# Reading a nanobody interface with a DUF3630 family protein

The starting design is a 117-residue nanobody that sits against the strands of its target, a DUF3630 family protein from Agarivorans, using framework residues as well as its CDR loops. Every structure and every effect on binding here is computed, not measured.

Target sequence: MQQLANGIEVLSEHAVVTIAKQFSESQFLANAQQFVKQQQWQHAFVEQGADWQVLGFYIEQQLWWFRYDALSQGAWFECANSEHFLTSSAPLLVALNHANFD

Starting binder: QVQLVESGGGLVQPGGSLRLSCAASRSLSSFLLMGWYRQAPGKERESVASHSRTGTTNYADSVKGRFTISRDNAKNTVYLQMNSLKPEDTAVYYCTTVDRATFEQSWGQGTQVTVSS

Co-folded model of the target and the binder:
């Protein structure tokens, strides 16, 4: 586990990057879509269930999920193919260091 | 577990076309994402094209305008139409799905596409 500035934590063993920002159910997807659009990363899908929301997107050719849990109001990033996490997370961490979520 | 069976690979000359098929053992509505990855010798597996449950498509820059992903929900089948093939498209192509309930990614066995003159 590695903790970075702005409440960013890298959980390499799970291919996860967490952020300290909490969202309401009405905030998450708009913020997530804006964040990905600002990085010019490609959109894959948006889906939601009763207590979760997810934006799928690509950093270059690697699939990532920006996931939200309504019960904790927490959000995190997850790399679909954990074998590529170390190389693919570098651009994500740069983007998060400059991110401004509402 | 879902079973994914690819077909349609083969040997083709540059500029040629192939259509890959991937038959899934379950309804396509049970997946968040359906798609194709490829892996050339000595390279990382990379996303080529994807089709979301609700209809959004995505393509790698190297294949935009040449490849088209589509689906037939009645046949539980995802297709990749590959046109204007180049030698650099040579790879094993894998069908993949992401389960809507578990987020597990499943893979087919792969089908070889070889583009050579």
């Amino acid at each position: 586990m590695q903790q970075l500035a702005n409440g960013i934590e890298v959980l390499s063993e799970h291919a996860v990057v967490t952020i300290a920002k909490q969202f309401s159910e009405s905030q998450f997807l708009a913020n997530a879509q804006q964040f990905v659009k600002q990085q010019q990363w490609q959109h894959a899908f948006v889906e939601q269930g009763a207590d979760w929301q997810v934006l799928g997107f690509y950093i270059e050719q690697q699939l990532w999920w920006f996931r939200y849990d309504a019960l904790s109001q927490g959000a995190w990033f997850e790399c679909a193919n954990s074998e590529h996490f170390l190389t693919s997370s570098a651009p994500l961490l740069v983007a998060l260091n400059h991110a401004n979520f509402d | 577990q879902v079973q994914l069976v690819e077909s349609g690979g083969g040997l083709v000359q540059p500029g040629g076309s192939l259509r890959l098929s991937c038959a899934a053992s379950r309804s396509l509505s049970s997946f968040l994402l359906m798609g194709w990855y490829r892996q050339a010798p000595g390279k990382e597996r990379e996303s080529v094209a994807s089709h979301s449950r609700t209809g959004t498509t995505n393509y790698a820059d190297s294949v935009k305008g040449r490849f088209t992903i589509s689906r037939d929900n009645a046949k539980n089948t995802v297709y990749l139409q590959m046109n204007s093939l180049k030698p650099e498209d040579t790879a094993v192509y894998y069908c993949t799905t992401v389960d809507r309930a578990t987020f597990e990614q499943s893979w087919g066995q792969g089908t070889q596409v070889t583009v050579s003159s």

Numbering is sequential along each chain. Binder L32, L33 and S52 gather around target F45, while binder R53 and R100 form salt bridges with target E47. Binder V98 and F103 meet target W65, and binder S47, S50 and N58 engage target Y58. Each round mutates the reference, the best design so far.

## Y59->E and V98->I

What follows from Y59->E in CDR2 and V98->I in CDR3? The pair is computed to be favorable, and both mutations enter the reference.

Like valine, I98 packs on target W65, and its extra carbon may fill the space better. Y59 only grazed target Q42, and E59 has no steady partner. Binder R100 gains a hydrogen bond to the target Q48 backbone, while binder E46 leaves target Q61. Neither mutation can be credited alone.

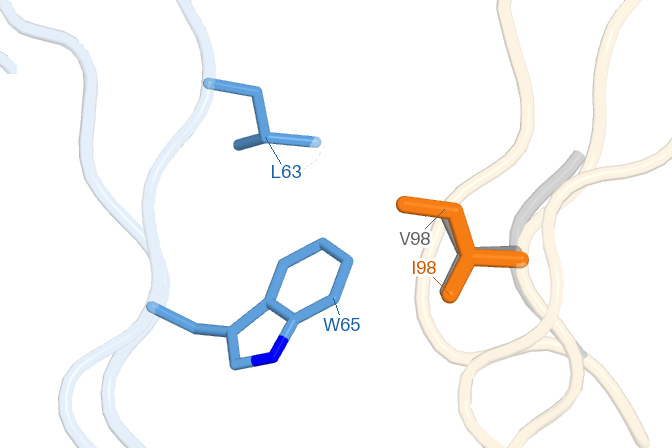
V98->I beside target L63 and W65, with the old side chain gray, the new one orange and target residues blue. The close-ups each come from a single predicted structure, whose polar contacts are dashed; the text goes by what most predictions agree on, which may be fewer bonds.

## L32->E and R100->K

How does L32->E in CDR1 fare with R100->K? The predicted effect is strongly negative, so the reference stays.

No reliable pose emerges. L32 packed on target F45 and E47, where glutamate may meet repulsion. Lysine keeps the charge of R100 but may not reproduce its contacts with target E47, Q48 and W52.

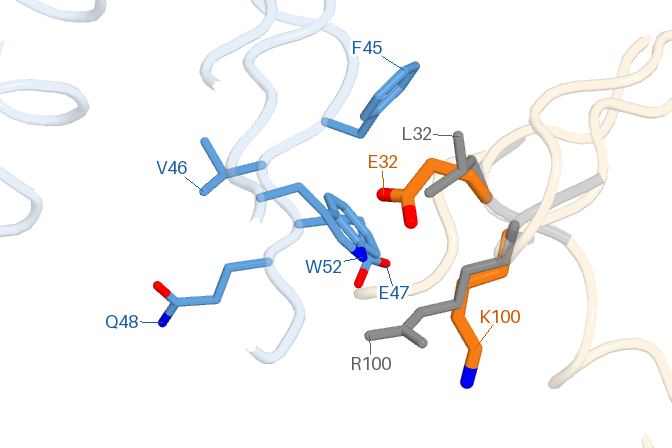
L32->E and R100->K overlaid on the reference pose, near target F45, E47, Q48 and W52.

## N58->Y and Q105->M

What about N58->Y in CDR2 with Q105->M in CDR3? The predicted effect is positive, and both carry forward.

Binder Y58 gives up asparagine's hydrogen bond to the target H43 backbone and packs on target Q42 and Y58, plausibly helped by its broad ring. M105 rests on target A80, which glutamine only brushed. Binder E46 regains target Q61, and binder S47 gains backbone hydrogen bonding to it. Either mutation could be responsible.

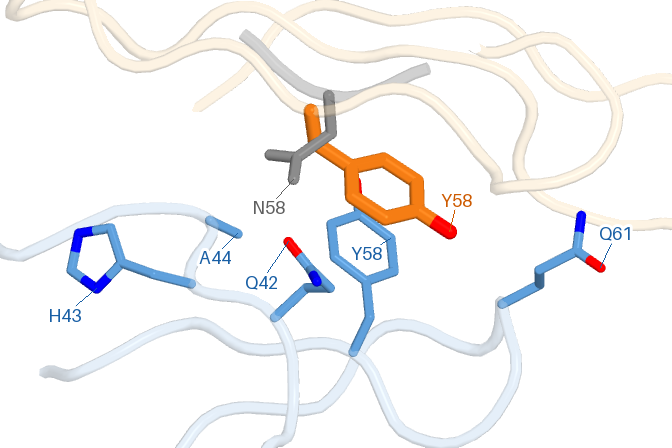
N58->Y among target Q42, H43, A44, Y58 and Q61.

## T56->I and T57->I

How do the CDR2 neighbors T56->I and T57->I perform? They are computed to be favorable and join the reference.

T56 packed on target H43, and the more hydrophobic I56 extends that contact to A44 and F45. Position 57 has no lasting contact before or after, so I56 is the likelier contributor, though it is not tested alone.

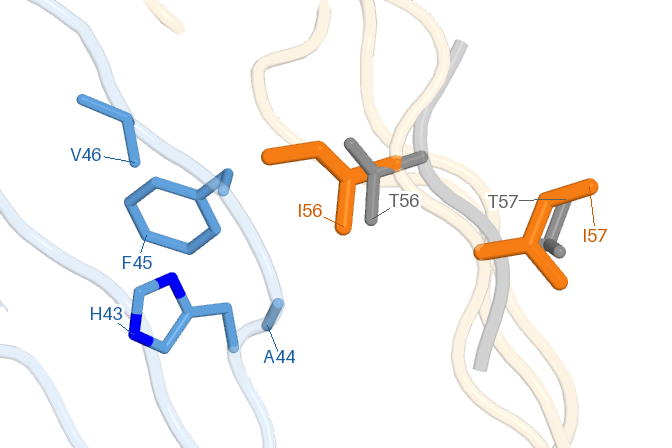
T56->I and T57->I beside target H43 through V46.

## L32->F and S50->T

What happens with L32->F and, in CDR2, S50->T? This combination is computed to be highly unfavorable and is dropped.

The binder cannot be placed with confidence. Phenylalanine may fit poorly where L32 lay on target F45 and E47, and threonine's methyl could disturb the hydrogen bond from S50 to target Y58.

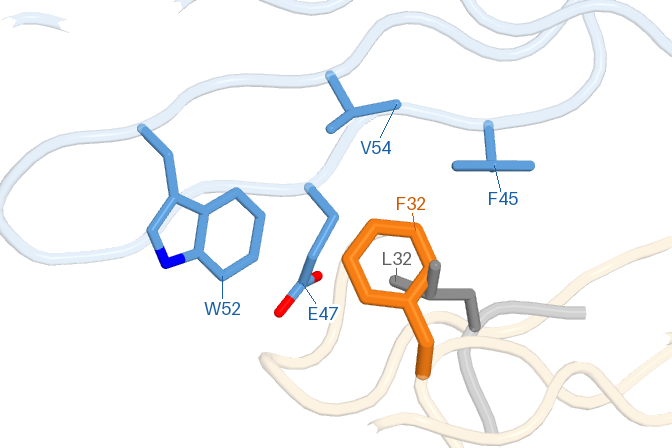
L32->F near target F45, E47, W52 and V54.

## L33->W and M105->H

Where do L33->W and M105->H lead? Their predicted effect is large and negative, leaving the reference unchanged.

The pose becomes uncertain. L33 nestled against target A44, F45 and L63, a space probably ill suited to tryptophan. M105 only skims target A80 and N81 in this reference, making it the weaker suspect.

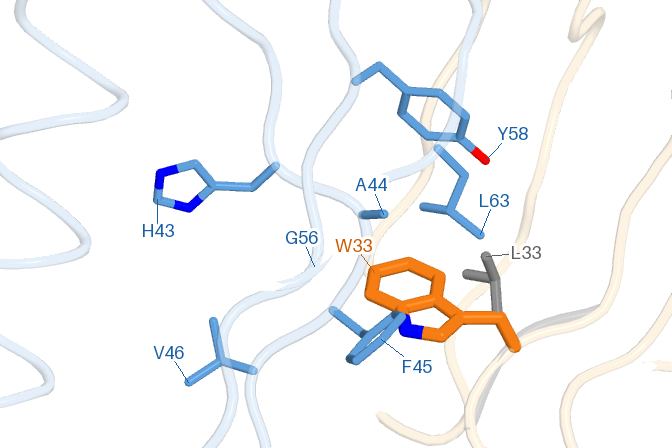
L33->W overlaid on the reference pose, near target A44, F45, Y58 and L63.

## L32->V and L33->P

What if CDR1 takes both L32->V and L33->P? The result is computed to be very unfavorable, and neither is kept.

The binder adopts a different pose, with neither residue steadily touching the target. Shorter valine and backbone-constraining proline plausibly dismantle the leucines' packing around target F45.

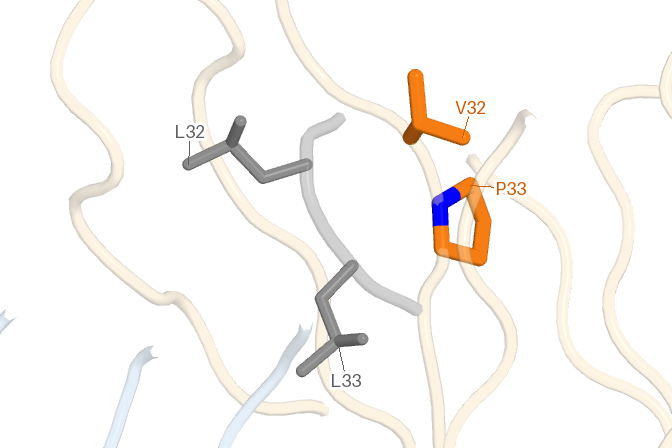
L32->V and L33->P, with the two binders superimposed.

## L32->K and R100->K

How does L32->K fare alongside R100->K? The predicted effect is sharply negative, and the reference stands.

No dependable pose is found. Lysines might seem to suit target E47, but they replace L32's packing and R100's salt bridge, suggesting that shape matters as well as charge. Because R100->K accompanies both charged replacements of L32, it could explain both outcomes.

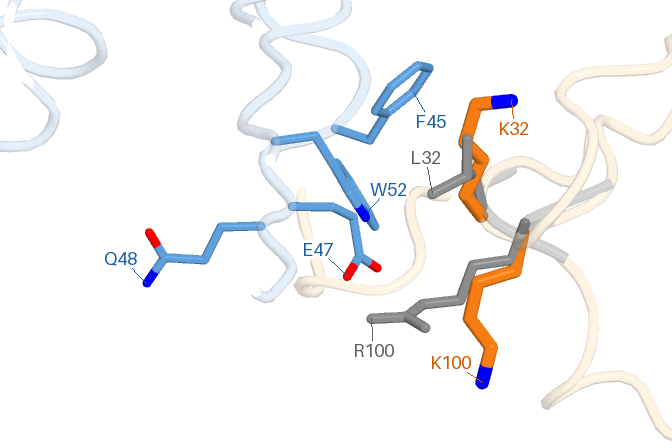
L32->K and R100->K overlaid on the reference pose, near target F45, E47, Q48 and W52.

## R53->S and I98->N

What comes of R53->S in CDR2 with I98->N? These mutations are computed to be strongly unfavorable and are discarded.

The placement is unresolved. Serine cannot form R53's salt bridge with target E47, and polar asparagine probably suits target L63 and W65 less than I98 did.

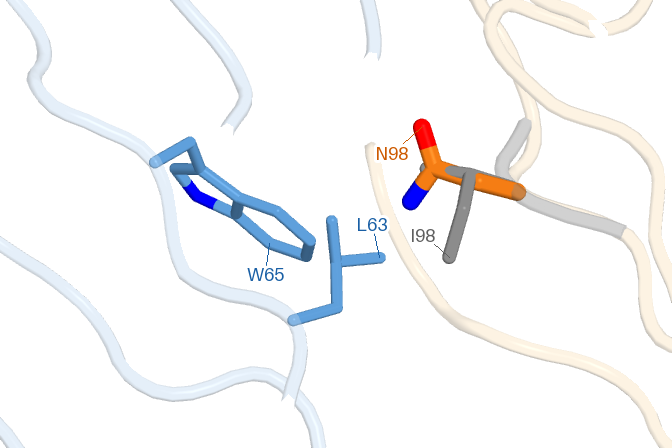
I98->N overlaid on the reference pose, beside target L63 and W65.

## S52->N and M105->F

How does the design respond to S52->N in CDR2 and M105->F? A large negative effect is predicted, so the reference holds.

There is no trustworthy pose. Small S52 lay against target F45, where asparagine may be crowded. Methionine's faint contact with target A80 and N81 says little about phenylalanine's role.

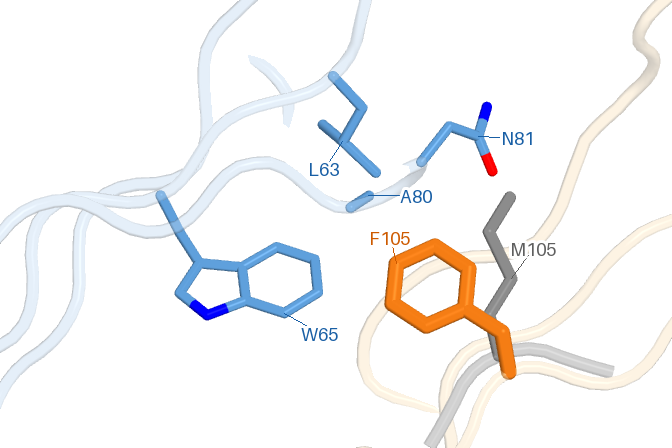
M105->F overlaid on the reference pose, near target L63, W65, A80 and N81.

## Y58->S and F103->A

What do Y58->S and F103->A do together? They are computed to be deeply unfavorable, and both are set aside.

No clear pose remains. Binder Y58 covered target Q42 and Y58, while F103 lay across target W52, V54, W65 and R67. Removing both rings likely sacrifices considerable buried surface.

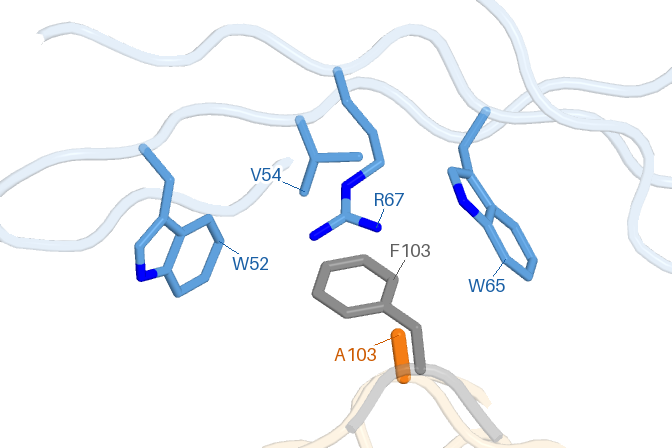
F103->A overlaid on the reference pose, facing target W52, V54, W65 and R67.

## S50->L and R53->K

How do S50->L and R53->K turn out in CDR2? The predicted effect is heavily negative, and the reference is retained.

The pose is again doubtful. Leucine adds bulk and lacks the hydroxyl that bonded to target Y58. Lysine stays positive but may not match arginine's reach toward target E47.

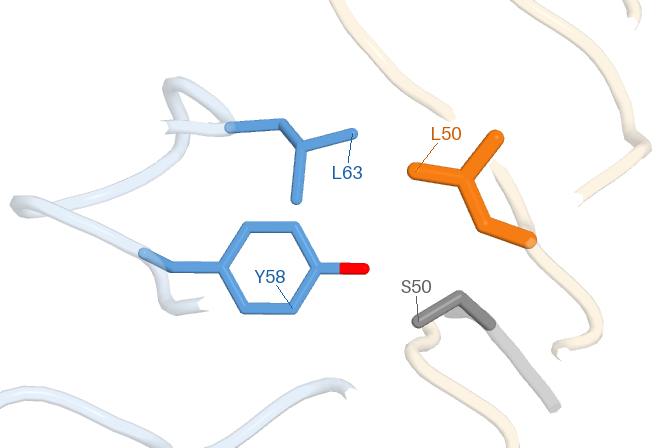
S50->L beside target Y58 and L63.

## L32->N and Y58->N

What results from L32->N with the reversion Y58->N? The pair is computed to be markedly unfavorable and is not adopted.

N32 still meets target F45 and E47, though with less hydrophobic surface. Binder N58 keeps target Y58 but loses Q42. Binder I56 loses target H43 and F45, and binder A60 loses target Q61, while binder F103 gains target F45. This suggests a loosening along CDR2.

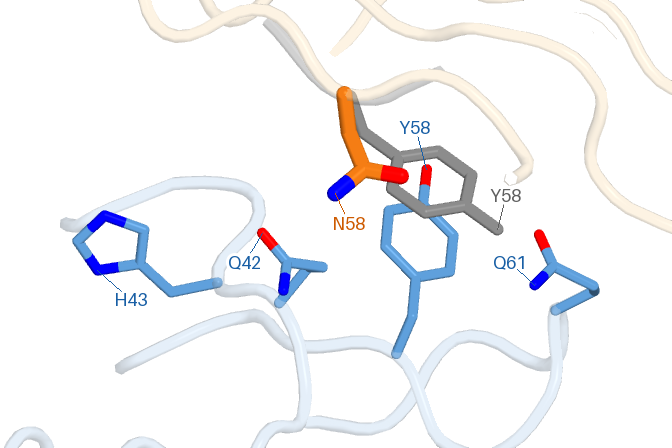
Y58->N near target Q42, H43, Y58 and Q61.

## L33->A and S52->T

What is the effect of L33->A with S52->T? It is predicted to be strongly negative, so nothing carries forward.

No pose is well supported. Alanine probably leaves a gap against target A44, F45 and L63, and threonine may crowd the spot where S52 met target F45.

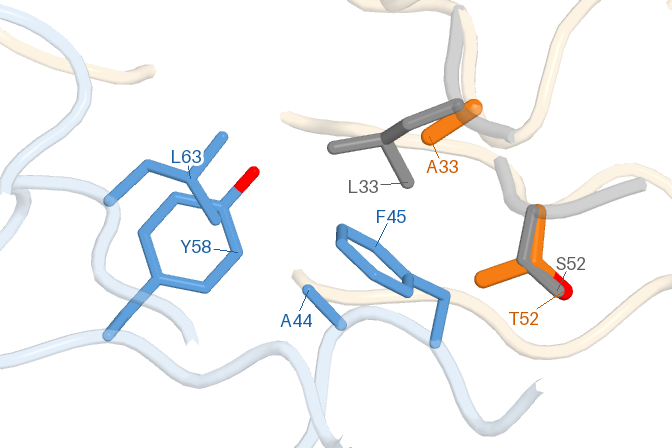
L33->A and S52->T overlaid on the reference pose, near target A44, F45, Y58 and L63.

## I56->P and R100->T

How do I56->P and R100->T compare with the reference? They are computed to be far less favorable and are left out.

The binder has no reliable placement. Proline may distort the stretch where I56 packed on target H43, A44 and F45, and threonine removes the charge R100 offered target E47.

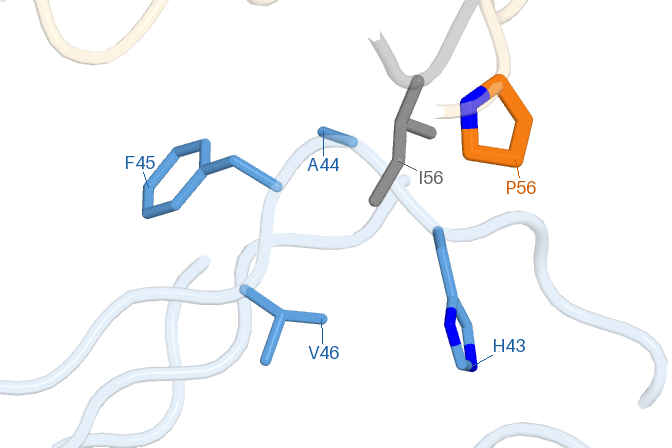
I56->P overlaid on the reference pose, beside target H43 through V46.

## L33->I and I98->L

What about the isomer exchanges L33->I and I98->L? The predicted effect is severely negative, and the reference persists.

The pose is uncertain although size and hydrophobicity are preserved. Branching may matter where L33 met target A44, F45 and L63, or where I98 met target L63 and W65.

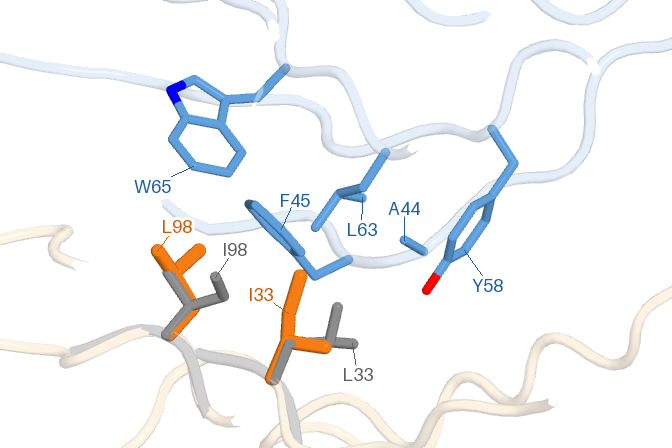
L33->I and I98->L overlaid on the reference pose, near target A44, F45, Y58, L63 and W65.

## What this target wants

The best design comes from round 4 and carries T56->I, T57->I, N58->Y, Y59->E, V98->I and Q105->M. Its predicted binding is far more favorable than the start's, with a confidently modelled interface.

Final binder: QVQLVESGGGLVQPGGSLRLSCAASRSLSSFLLMGWYRQAPGKERESVASHSRTGIIYEADSVKGRFTISRDNAKNTVYLQMNSLKPEDTAVYYCTTIDRATFEMSWGQGTQVTVSS

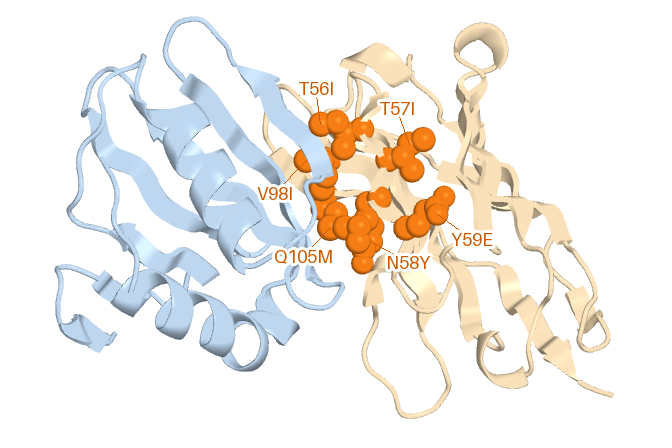
The final complex, with the target pale blue, the binder pale orange and side chains that differ from the start as orange spheres.

Since all mutations come in pairs, preferences at single positions are inferences. The predictions favor binder leucines at 32 and 33 and isoleucine at 56 around target F45, with isoleucine at 98 and phenylalanine at 103 against target W65. They favor arginines at binder 53 and 100 for target E47, small serines at 50 and 52, and tyrosine at 58 against target Q42 and Y58. Framework residues 44 to 47 complete the interface at target Y58, Q61, Q62 and H84, while binder 57, 59 and 105 make little contact.

The predictions argue against replacing the CDR1 leucines, enlarging those serines, trimming the aromatic rings or trading away the arginines, even for chemically similar residues. They favor preserving that core and adding packing at its edges.